# Side-chain changes in a minibinder against a putative glutathione S-transferase

The target was a putative glutathione S-transferase from Pseudomonadota.

Target sequence: MFESGAILLYLAEKTGQFLPKPLSERIPVYEWLMWQMGGFGPMPGQVHHFIALTNEQDRAYGLKRYMAETVRLYGVLDRRLAQHEFVAGPLSIADFAILGWAWRHPRHKVDLADFPHVNRWYDALMARPAVKRGMEAKLD

Starting binder sequence: QSEEEKKILKEVERFLKKIIKKYFNRRKKAIELYKKYGDARLYAKIMYLEIIIVIFSVMLIMLLDQ

Predicted complex (target, then binder):
């Protein structure tokens, strides 16, 4: 099974785009990509799992646990974006990876107004025509 | 821009088409299982596939706009 973070890295390296070339500028991209892969994917992914269970007792603890961790991760992201225009500084593959998961914020029971810097970042990305078209690659 | 870049973008497009086909097959099965058992089996897996499609659709279109 291919990891989405590894595929994004591969594409960015092959195209020379959305990944800075100097190592000092690449490190923040690696850090936030790993943060997404280790936290801001699996934790809201568990929310998606538990929210779908029909048995309340099976659902209750897991949903509470993973929603709390997911909200914490939105807080981490918000503090980062308070100081940076994009997640790793310049626009990068880290933004694409994180944006895809933040797109599902209603399923995480998250109001982006509670995370004003995430909200600003999300709206700025969605205002870009290329991002909007990619996010609108809907599945019928 | 280069012939190498165009080849890479075409490979991304093929990869996306494969994931989209997998998504529709699993979505169809998830609907069947919901009708048969009354539960939302595969829901998290379907959400994951939708997110992956969105991530790589954005990546692809951003690359094409460069």
């Amino acid at each position: 099974m291919f990891e989405s973070g590894a595929i994004l890295l591969y594409l960015a390296e092959k195209t020379g785009q959305f990944l800075p070339k100097p190592l000092s500028e690449r490190i923040p991209v690696y850090e936030w990509l790993m943060w997404q892969m280790g936290g801001f994917g699996p934790m809201p992914g568990q929310v998606h799992h538990f929210i779908a269970l029909t048995n309340e007792q099976d659902r209750a603890y897991g949903l509470k646990r993973y929603m709390a961790e997911t909200v914490r991760l939105y807080g981490v992201l918000d503090r980062r974006l308070a100081q940076h225009e994009f997640v790793a500084g310049p626009l990068s593959i880290a933004d694409f990876a994180i944006l895809g998961w933040a797109w599902r914020h209603p399923r995480h029971k998250v109001d982006l107004a509670d995370f004003p810097h995430v909200n600003r970042w999300y709206d700025a990305l969605m205002a870009r025509p290329a991002v909007k078209r990619g996010m609108e690659a809907k599945l019928d | 821009q280069s012939e190498e870049e165009k080849k890479i973008l075409k490979e991304v497009e093929r990869f996306l088409k494969k994931i989209i086909k997998k998504y529709f097959n699993r979505r169809k099965k998830a609907i069947e299982l919901y009708k048969k058992y009354g539960d939302a089996r595969l829901y998290a897996k379907i959400m994951y596939l939708e997110i992956i499609i969105v991530i790589f659709s954005v990546m692809l279109i951003m690359l094409l706009d460069q």

All structures and effects on binding were computed rather than measured, and may be mistaken.

## The second helix and its target partners

The first design, E50Y/I55F, scored far below the starting binder. Binder Glu50 had formed a salt bridge with target Arg104, while Ile55 lay against target Leu8, Phe96, Ala97 and Gly100. The aromatic replacements may have been too bulky, but no reliable complex was predicted.

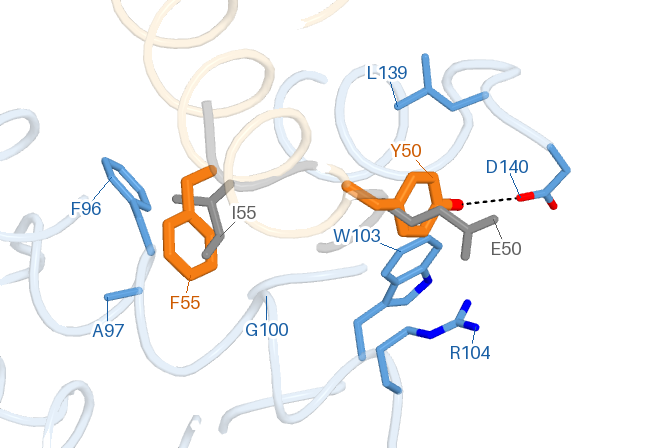
I55F and E50Y near target Phe96, Gly100, Trp103 and Arg104, with old side chains gray, new ones orange and target residues blue. In every panel, a dashed line is a polar contact in that particular model; a bond that most other predictions lack is treated as absent in the text.

I20L/A44L/Q66R was also a much poorer predicted binder. With leucine, binder position 44 exchanged target His48 for Ala52 and kept His49. Position 20 still had no stable partner, and Arg66 stayed against target Gln17. These modest shifts did not explain so large a drop.

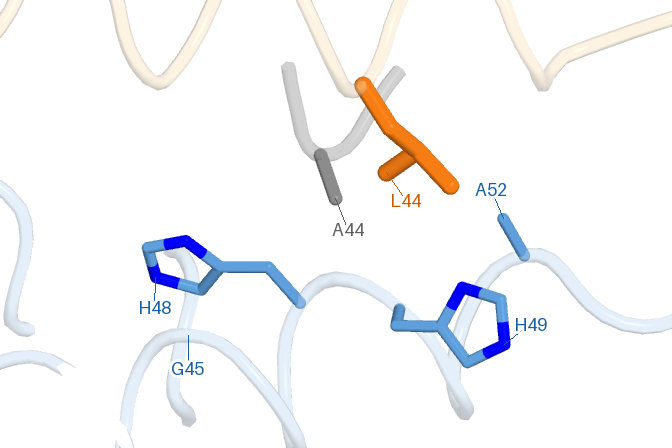
A44L beside target Gly45, His48, His49 and Ala52.

E50V/M59R/I61T was expected to hurt greatly, and the binder could not be placed with confidence. Its Met59 had occupied a hydrophobic pocket of target Leu8, Leu11, Ala12, Phe18, Ile93 and Phe96. Burying arginine there would probably be costly, although the other changes may have contributed.

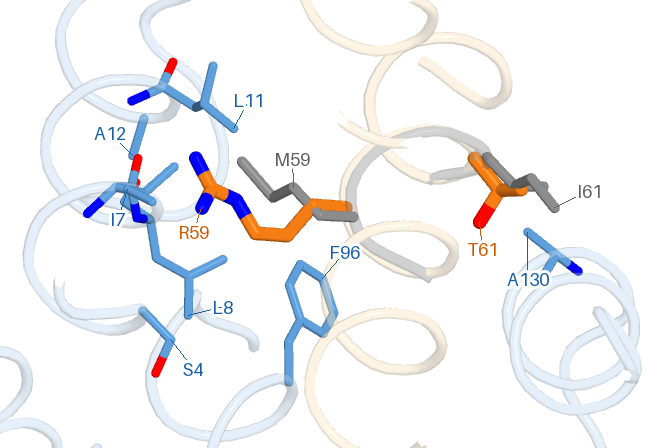
M59R and I61T, laid onto the earlier design's pose, near target Leu8, Leu11, Phe96 and Ala130.

With F15M/E50T/I51M, the design scored far below the start and had no dependable binding mode. Binder Phe15 had covered target Ile7, and Ile51 had fitted among target Gly100, Trp101, Trp103 and Arg104. Flexible methionines may have matched these surfaces less well.

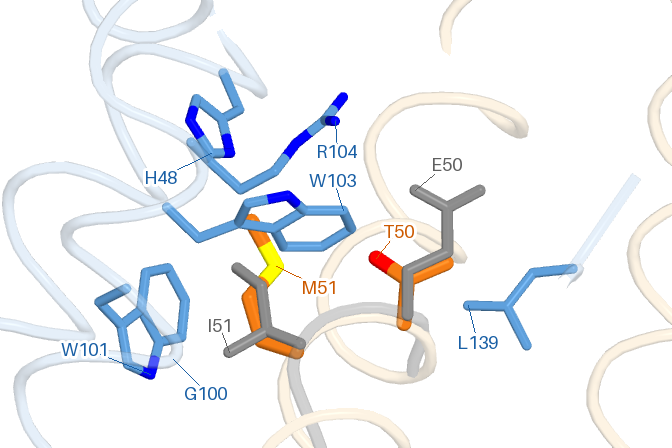
I51M and E50T among target Gly100, Trp101, Trp103 and Arg104.

Y43F/I53L gave a poorer predicted binder. Binder Tyr43 had rested on target His48 and Ala52 and hydrogen-bonded to Arg107; phenylalanine, which lacks the hydroxyl, held no lasting contact. Because position 53 still met target Leu139, the missing hydroxyl was the likelier cause.

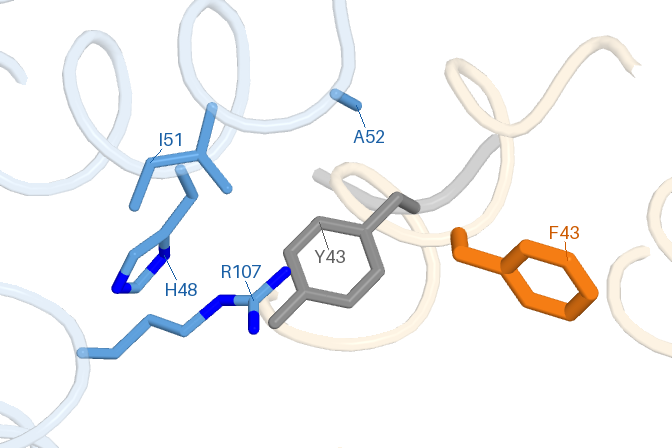
Y43F near target His48, Ile51, Ala52 and Arg107.

The Y48W/S57Y/M59I design scored far below the start. Binder Trp48 added contacts with target Met1, Pro42 and Gly45, and Tyr57 reached target Ala137. However, Ile59 lost target Ala12, Phe18 and Ile93, and binder Tyr43 lost its hydrogen bond. The added aromatic surface apparently could not offset these losses.

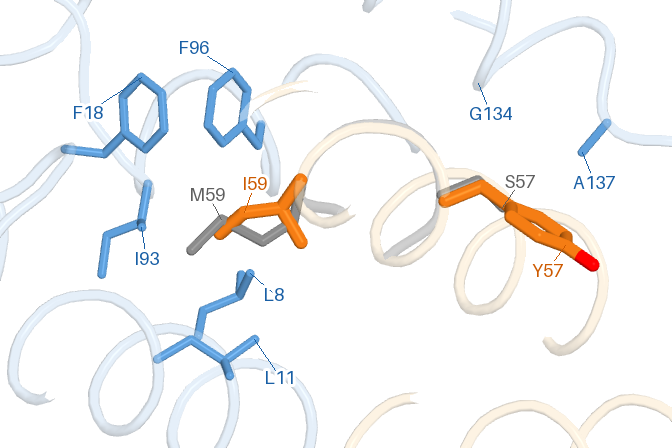
M59I and S57Y with target Leu8, Phe18, Ile93, Phe96, Gly134 and Ala137.

F24K/Y43H/E50I scored about level with the start and was not kept. Binder His43 preserved tyrosine's contacts, including the hydrogen bond to target Arg107, while Lys24 only grazed target Asp140. Ile50 lay on target Trp103 and Leu139 without the salt bridge to Arg104, suggesting that this bridge was dispensable.

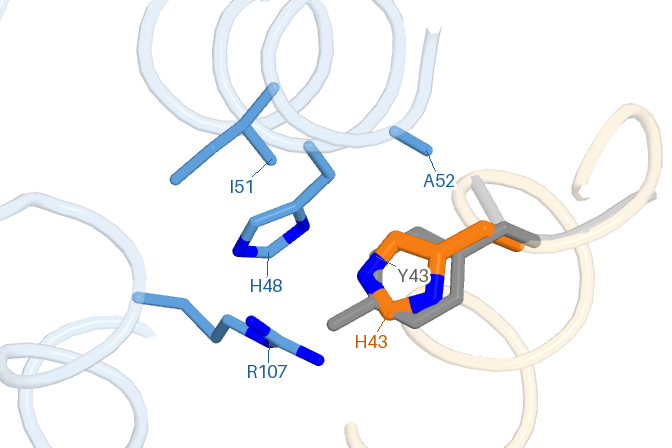
Y43H beside target His48, Ala52 and Arg107.

E5K/I55V was expected to make little difference. Binder position 5 had no stable target contact in either form. The smaller Val55 kept target Leu8 and Ala97 but gave up Phe96 and Gly100, so this site seemed to tolerate incomplete filling.

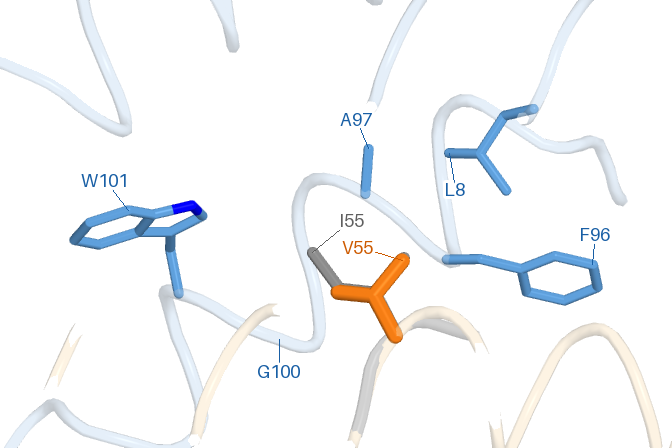
I55V near target Leu8, Phe96, Ala97 and Gly100.

A40M/I55Y/M62Y produced a much poorer predicted binder. Binder Met40 reached target Leu53, Tyr55 hydrogen-bonded to target Gln36, Trp101 and the Ala97 backbone, and Tyr62 bonded to target Arg128. Meanwhile, binder Met59 lost target Leu8 and Ile93. The larger rings may have gained polar contacts at the expense of hydrophobic fit.

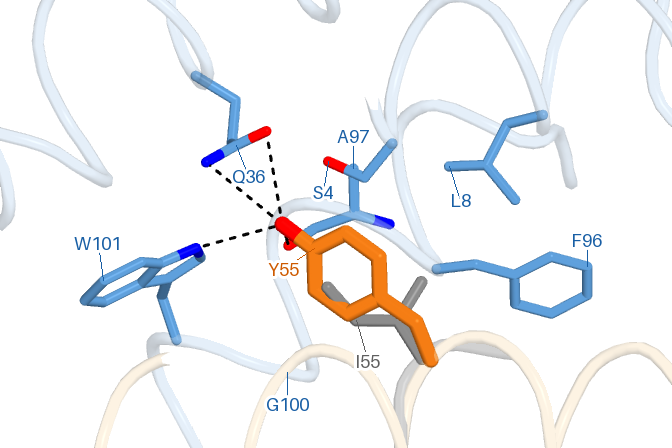
I55Y among target Ser4, Leu8, Gln36, Ala97 and Trp101.

## The target's C-terminal region

E4T/I20E/F24H scored roughly the same as the start. Binder Thr4 and Glu20 had no persistent target partners, and His24 kept phenylalanine's contact with target Leu139 while adding Asp140. This edge of the interface appeared to accept a polar side chain.

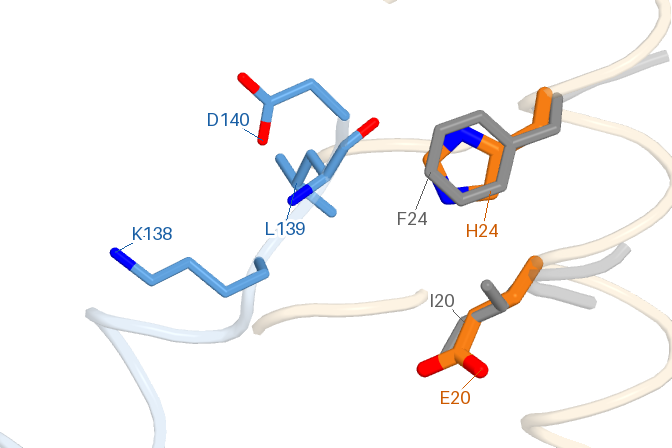
F24H and I20E with target Lys138, Leu139 and Asp140.

Y23R/Y48N/M62Q was expected to hurt severely. Binder Tyr23 had touched target Leu139, Tyr48 had met target Trp101, and Met62 had covered target Phe18, Phe96 and Ala130. The polar replacements removed much hydrophobic surface, but the modelled complex was too uncertain to establish a cause.

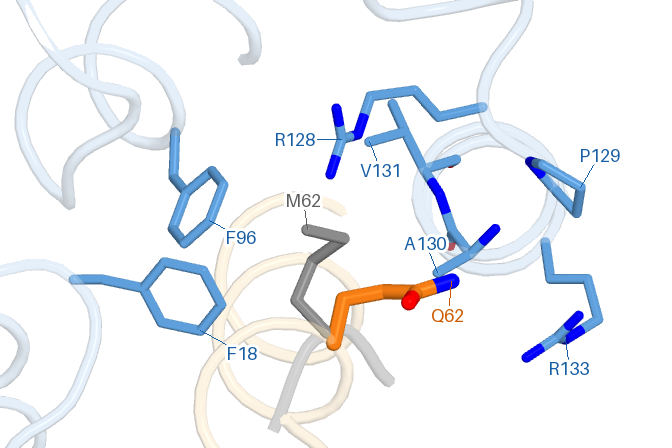
M62Q, laid onto the earlier design's pose, near target Phe18, Phe96, Arg128 and Ala130.

V54I/M62F scored below the start, which remained the best design so far. Binder Ile54 kept valine's partners, target Trp103 and Met135. Phe62 extended to target Leu91, Arg128 and Val131, while binder Met59 lost target Phe18, possibly through crowding by the new ring.

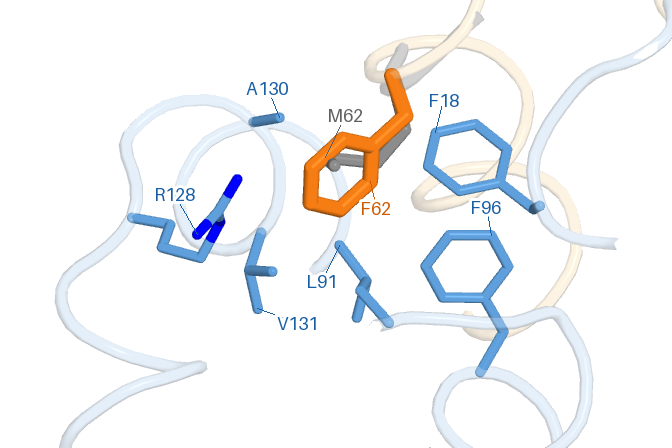
M62F among target Phe18, Leu91, Phe96, Arg128 and Val131.

## The first helix and the surface around target Gln46

F15L/A44R was a much better predicted binder and became the best design so far. Binder Ala44 had simply touched target His48 and His49, whereas the long, donor-rich Arg44 hydrogen-bonded to target Gln46 and the backbone of Pro42 and Gly45. At binder position 15, leucine left target Ile7 and only brushed Tyr10 and Leu11, and nearby binder Glu11 gained a salt bridge to target Lys14. Either region could have supplied the gain.

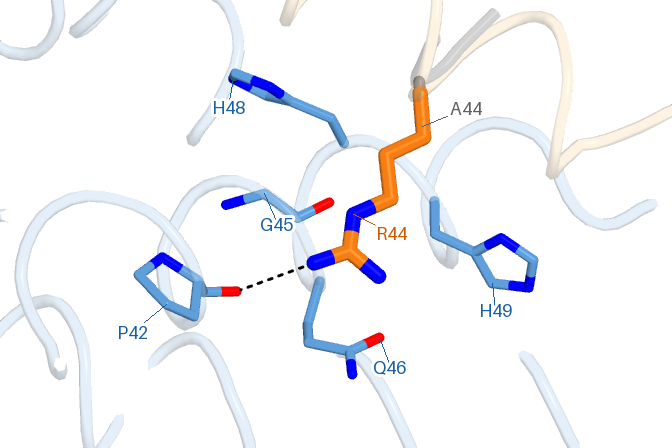
A44R beside target Pro42, Gly45, Gln46, His48 and His49.

Adding V12A/F24Q/I52E was expected to help further, and these changes were also carried forward. Binder Ala12 largely withdrew from target Leu11, Lys14 and Thr15, while binder Leu15 and Ile19 settled against target Tyr10 and Ile7, respectively. Gln24 hydrogen-bonded to the backbone of target Lys138, and Glu52 to target Ser4, which isoleucine had scarcely reached. Both repacking and better-matched polar edges were plausible explanations.

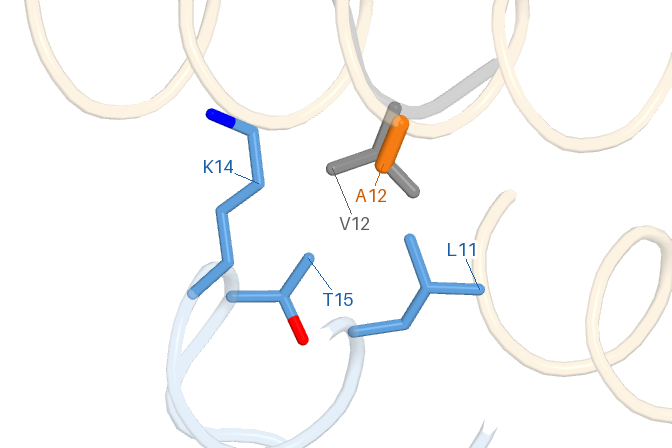
V12A near target Leu11, Lys14 and Thr15.

## The hydrophobic surface around target Phe96

L16F/Y43T/M59L scored far below the best design so far. Binder position 16 stayed on target Leu11, but Leu59 lost that partner. Thr43 bonded to target His48 through its own backbone and no longer reached target Arg107. As in earlier designs, lost contacts at binder positions 43 and 59 accompanied the drop, though their effects could not be separated.

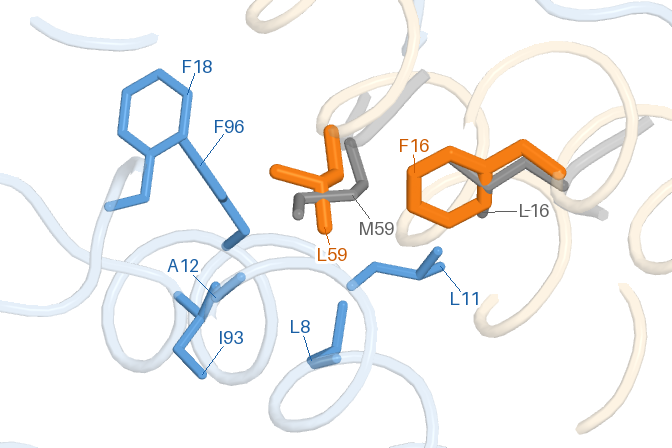
M59L and L16F with target Leu8, Leu11, Phe18, Ile93 and Phe96.

E11V/V58L/L63Y made a poorer predicted binder. Binder Leu58 added target Val131, and Tyr63 hydrogen-bonded to target Thr15 and the Leu11 backbone. Against this, Val11 gave up the salt bridge to target Lys14, and binder Ile55, Ser57 and Met59 lost some packing, perhaps because the added bulk shifted their helix.

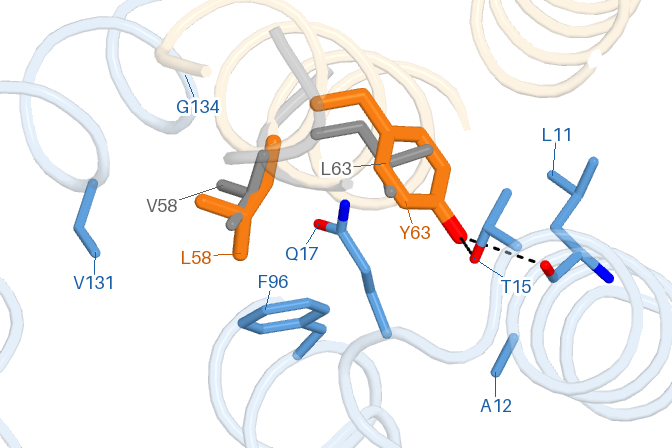
L63Y and V58L near target Leu11, Thr15, Gln17, Phe96 and Val131.

I8W/V58F was likewise expected to hurt. Binder Trp8 kept target Lys14 but lost Thr15. Phe58 reached target Leu99, Leu125 and Val131 while leaving Gly134 and Met135. Together with the preceding design, this suggested that valine was large enough for the site.

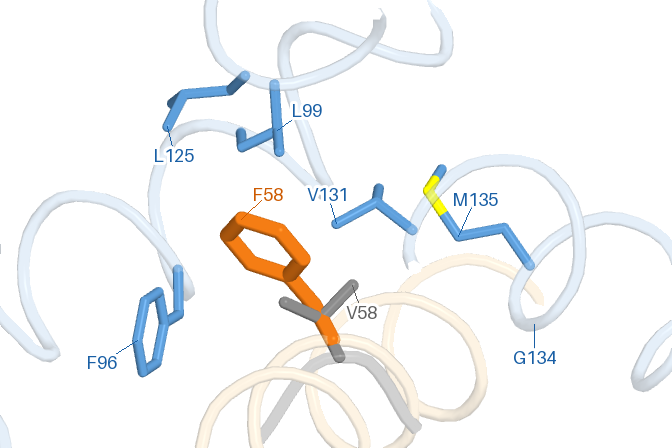
V58F among target Phe96, Leu99, Leu125, Val131 and Met135.

## The polar margins

R44A/Y48H/I61E scored about level with the best design so far. Binder Ala44 retained only target His49, His48 stayed on target Trp101, and Glu61 formed a salt bridge with target Arg133. Either that bridge compensated for the lost hydrogen bonds, or binder Arg44 mattered less than its contacts implied.

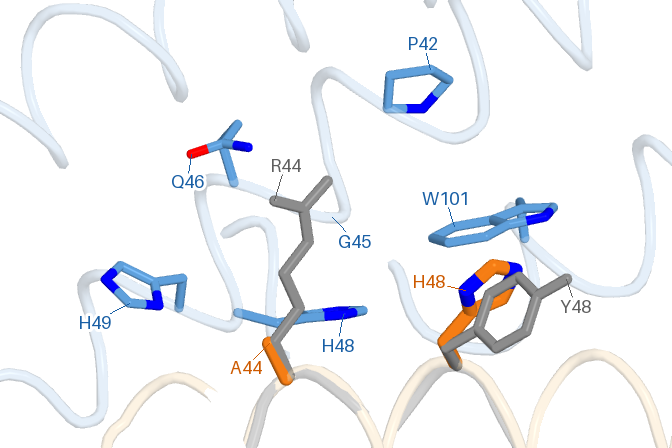
R44A and Y48H with target Pro42, Gly45, Gln46, His49 and Trp101.

E32R/M47I/M62E was expected to be neutral and was not adopted. Binder position 32 still lacked a stable partner, and Ile47 kept target His48 and Arg107. Glu62 preserved methionine's packing partners and paired with target Arg128, which may have offset the cost of placing a charge beside hydrophobic residues.

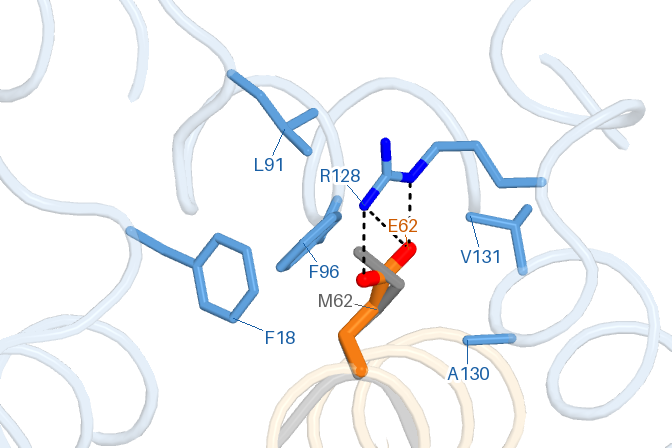
M62E near target Phe18, Phe96, Arg128, Ala130 and Val131.

## The interface as a whole

The best design overall carried V12A/F15L/F24Q/A44R/I52E. It scored far above the start, with a confidently predicted interface.

Final binder sequence: QSEEEKKILKEAERLLKKIIKKYQNRRKKAIELYKKYGDARLYRKIMYLEIEIVIFSVMLIMLLDQ

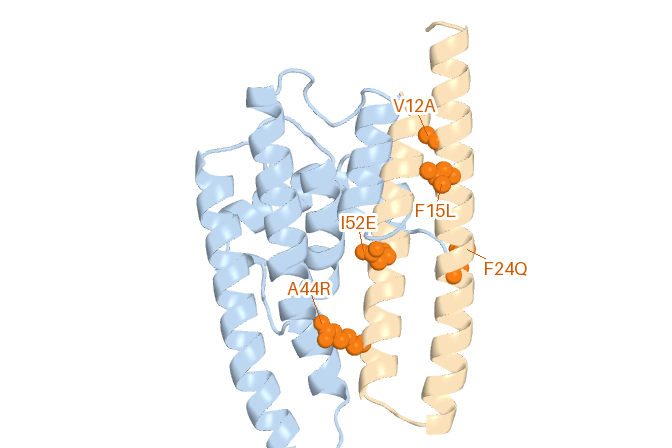
The final complex, with the target pale blue, the binder pale orange and side chains that differ from the start as orange spheres.

The predictions favored a closely fitted hydrophobic face on the binder's second helix: Ile51 beside target Trp101 and Trp103, isoleucine or valine at position 55, valine at 58, and unbranched Met59 in the pocket lined by target Leu8, Phe18 and Phe96. Position 43 fared best with tyrosine or histidine, both able to hydrogen-bond to target Arg107. Position 62 accepted methionine, or glutamate paired with target Arg128.

Around this core, the predictions favored smaller side chains at binder positions 12 and 15 and hydrogen-bonding ones at 24, 44 and 52, although Arg44 was replaceable in one combination. They disfavored designs with aromatic rings at 55, 58 or 62, replacements for Met59, or no hydrogen bond from position 43 to target Arg107, even when new contacts appeared. Because every design combined changes, these preferences for individual positions remained inferences.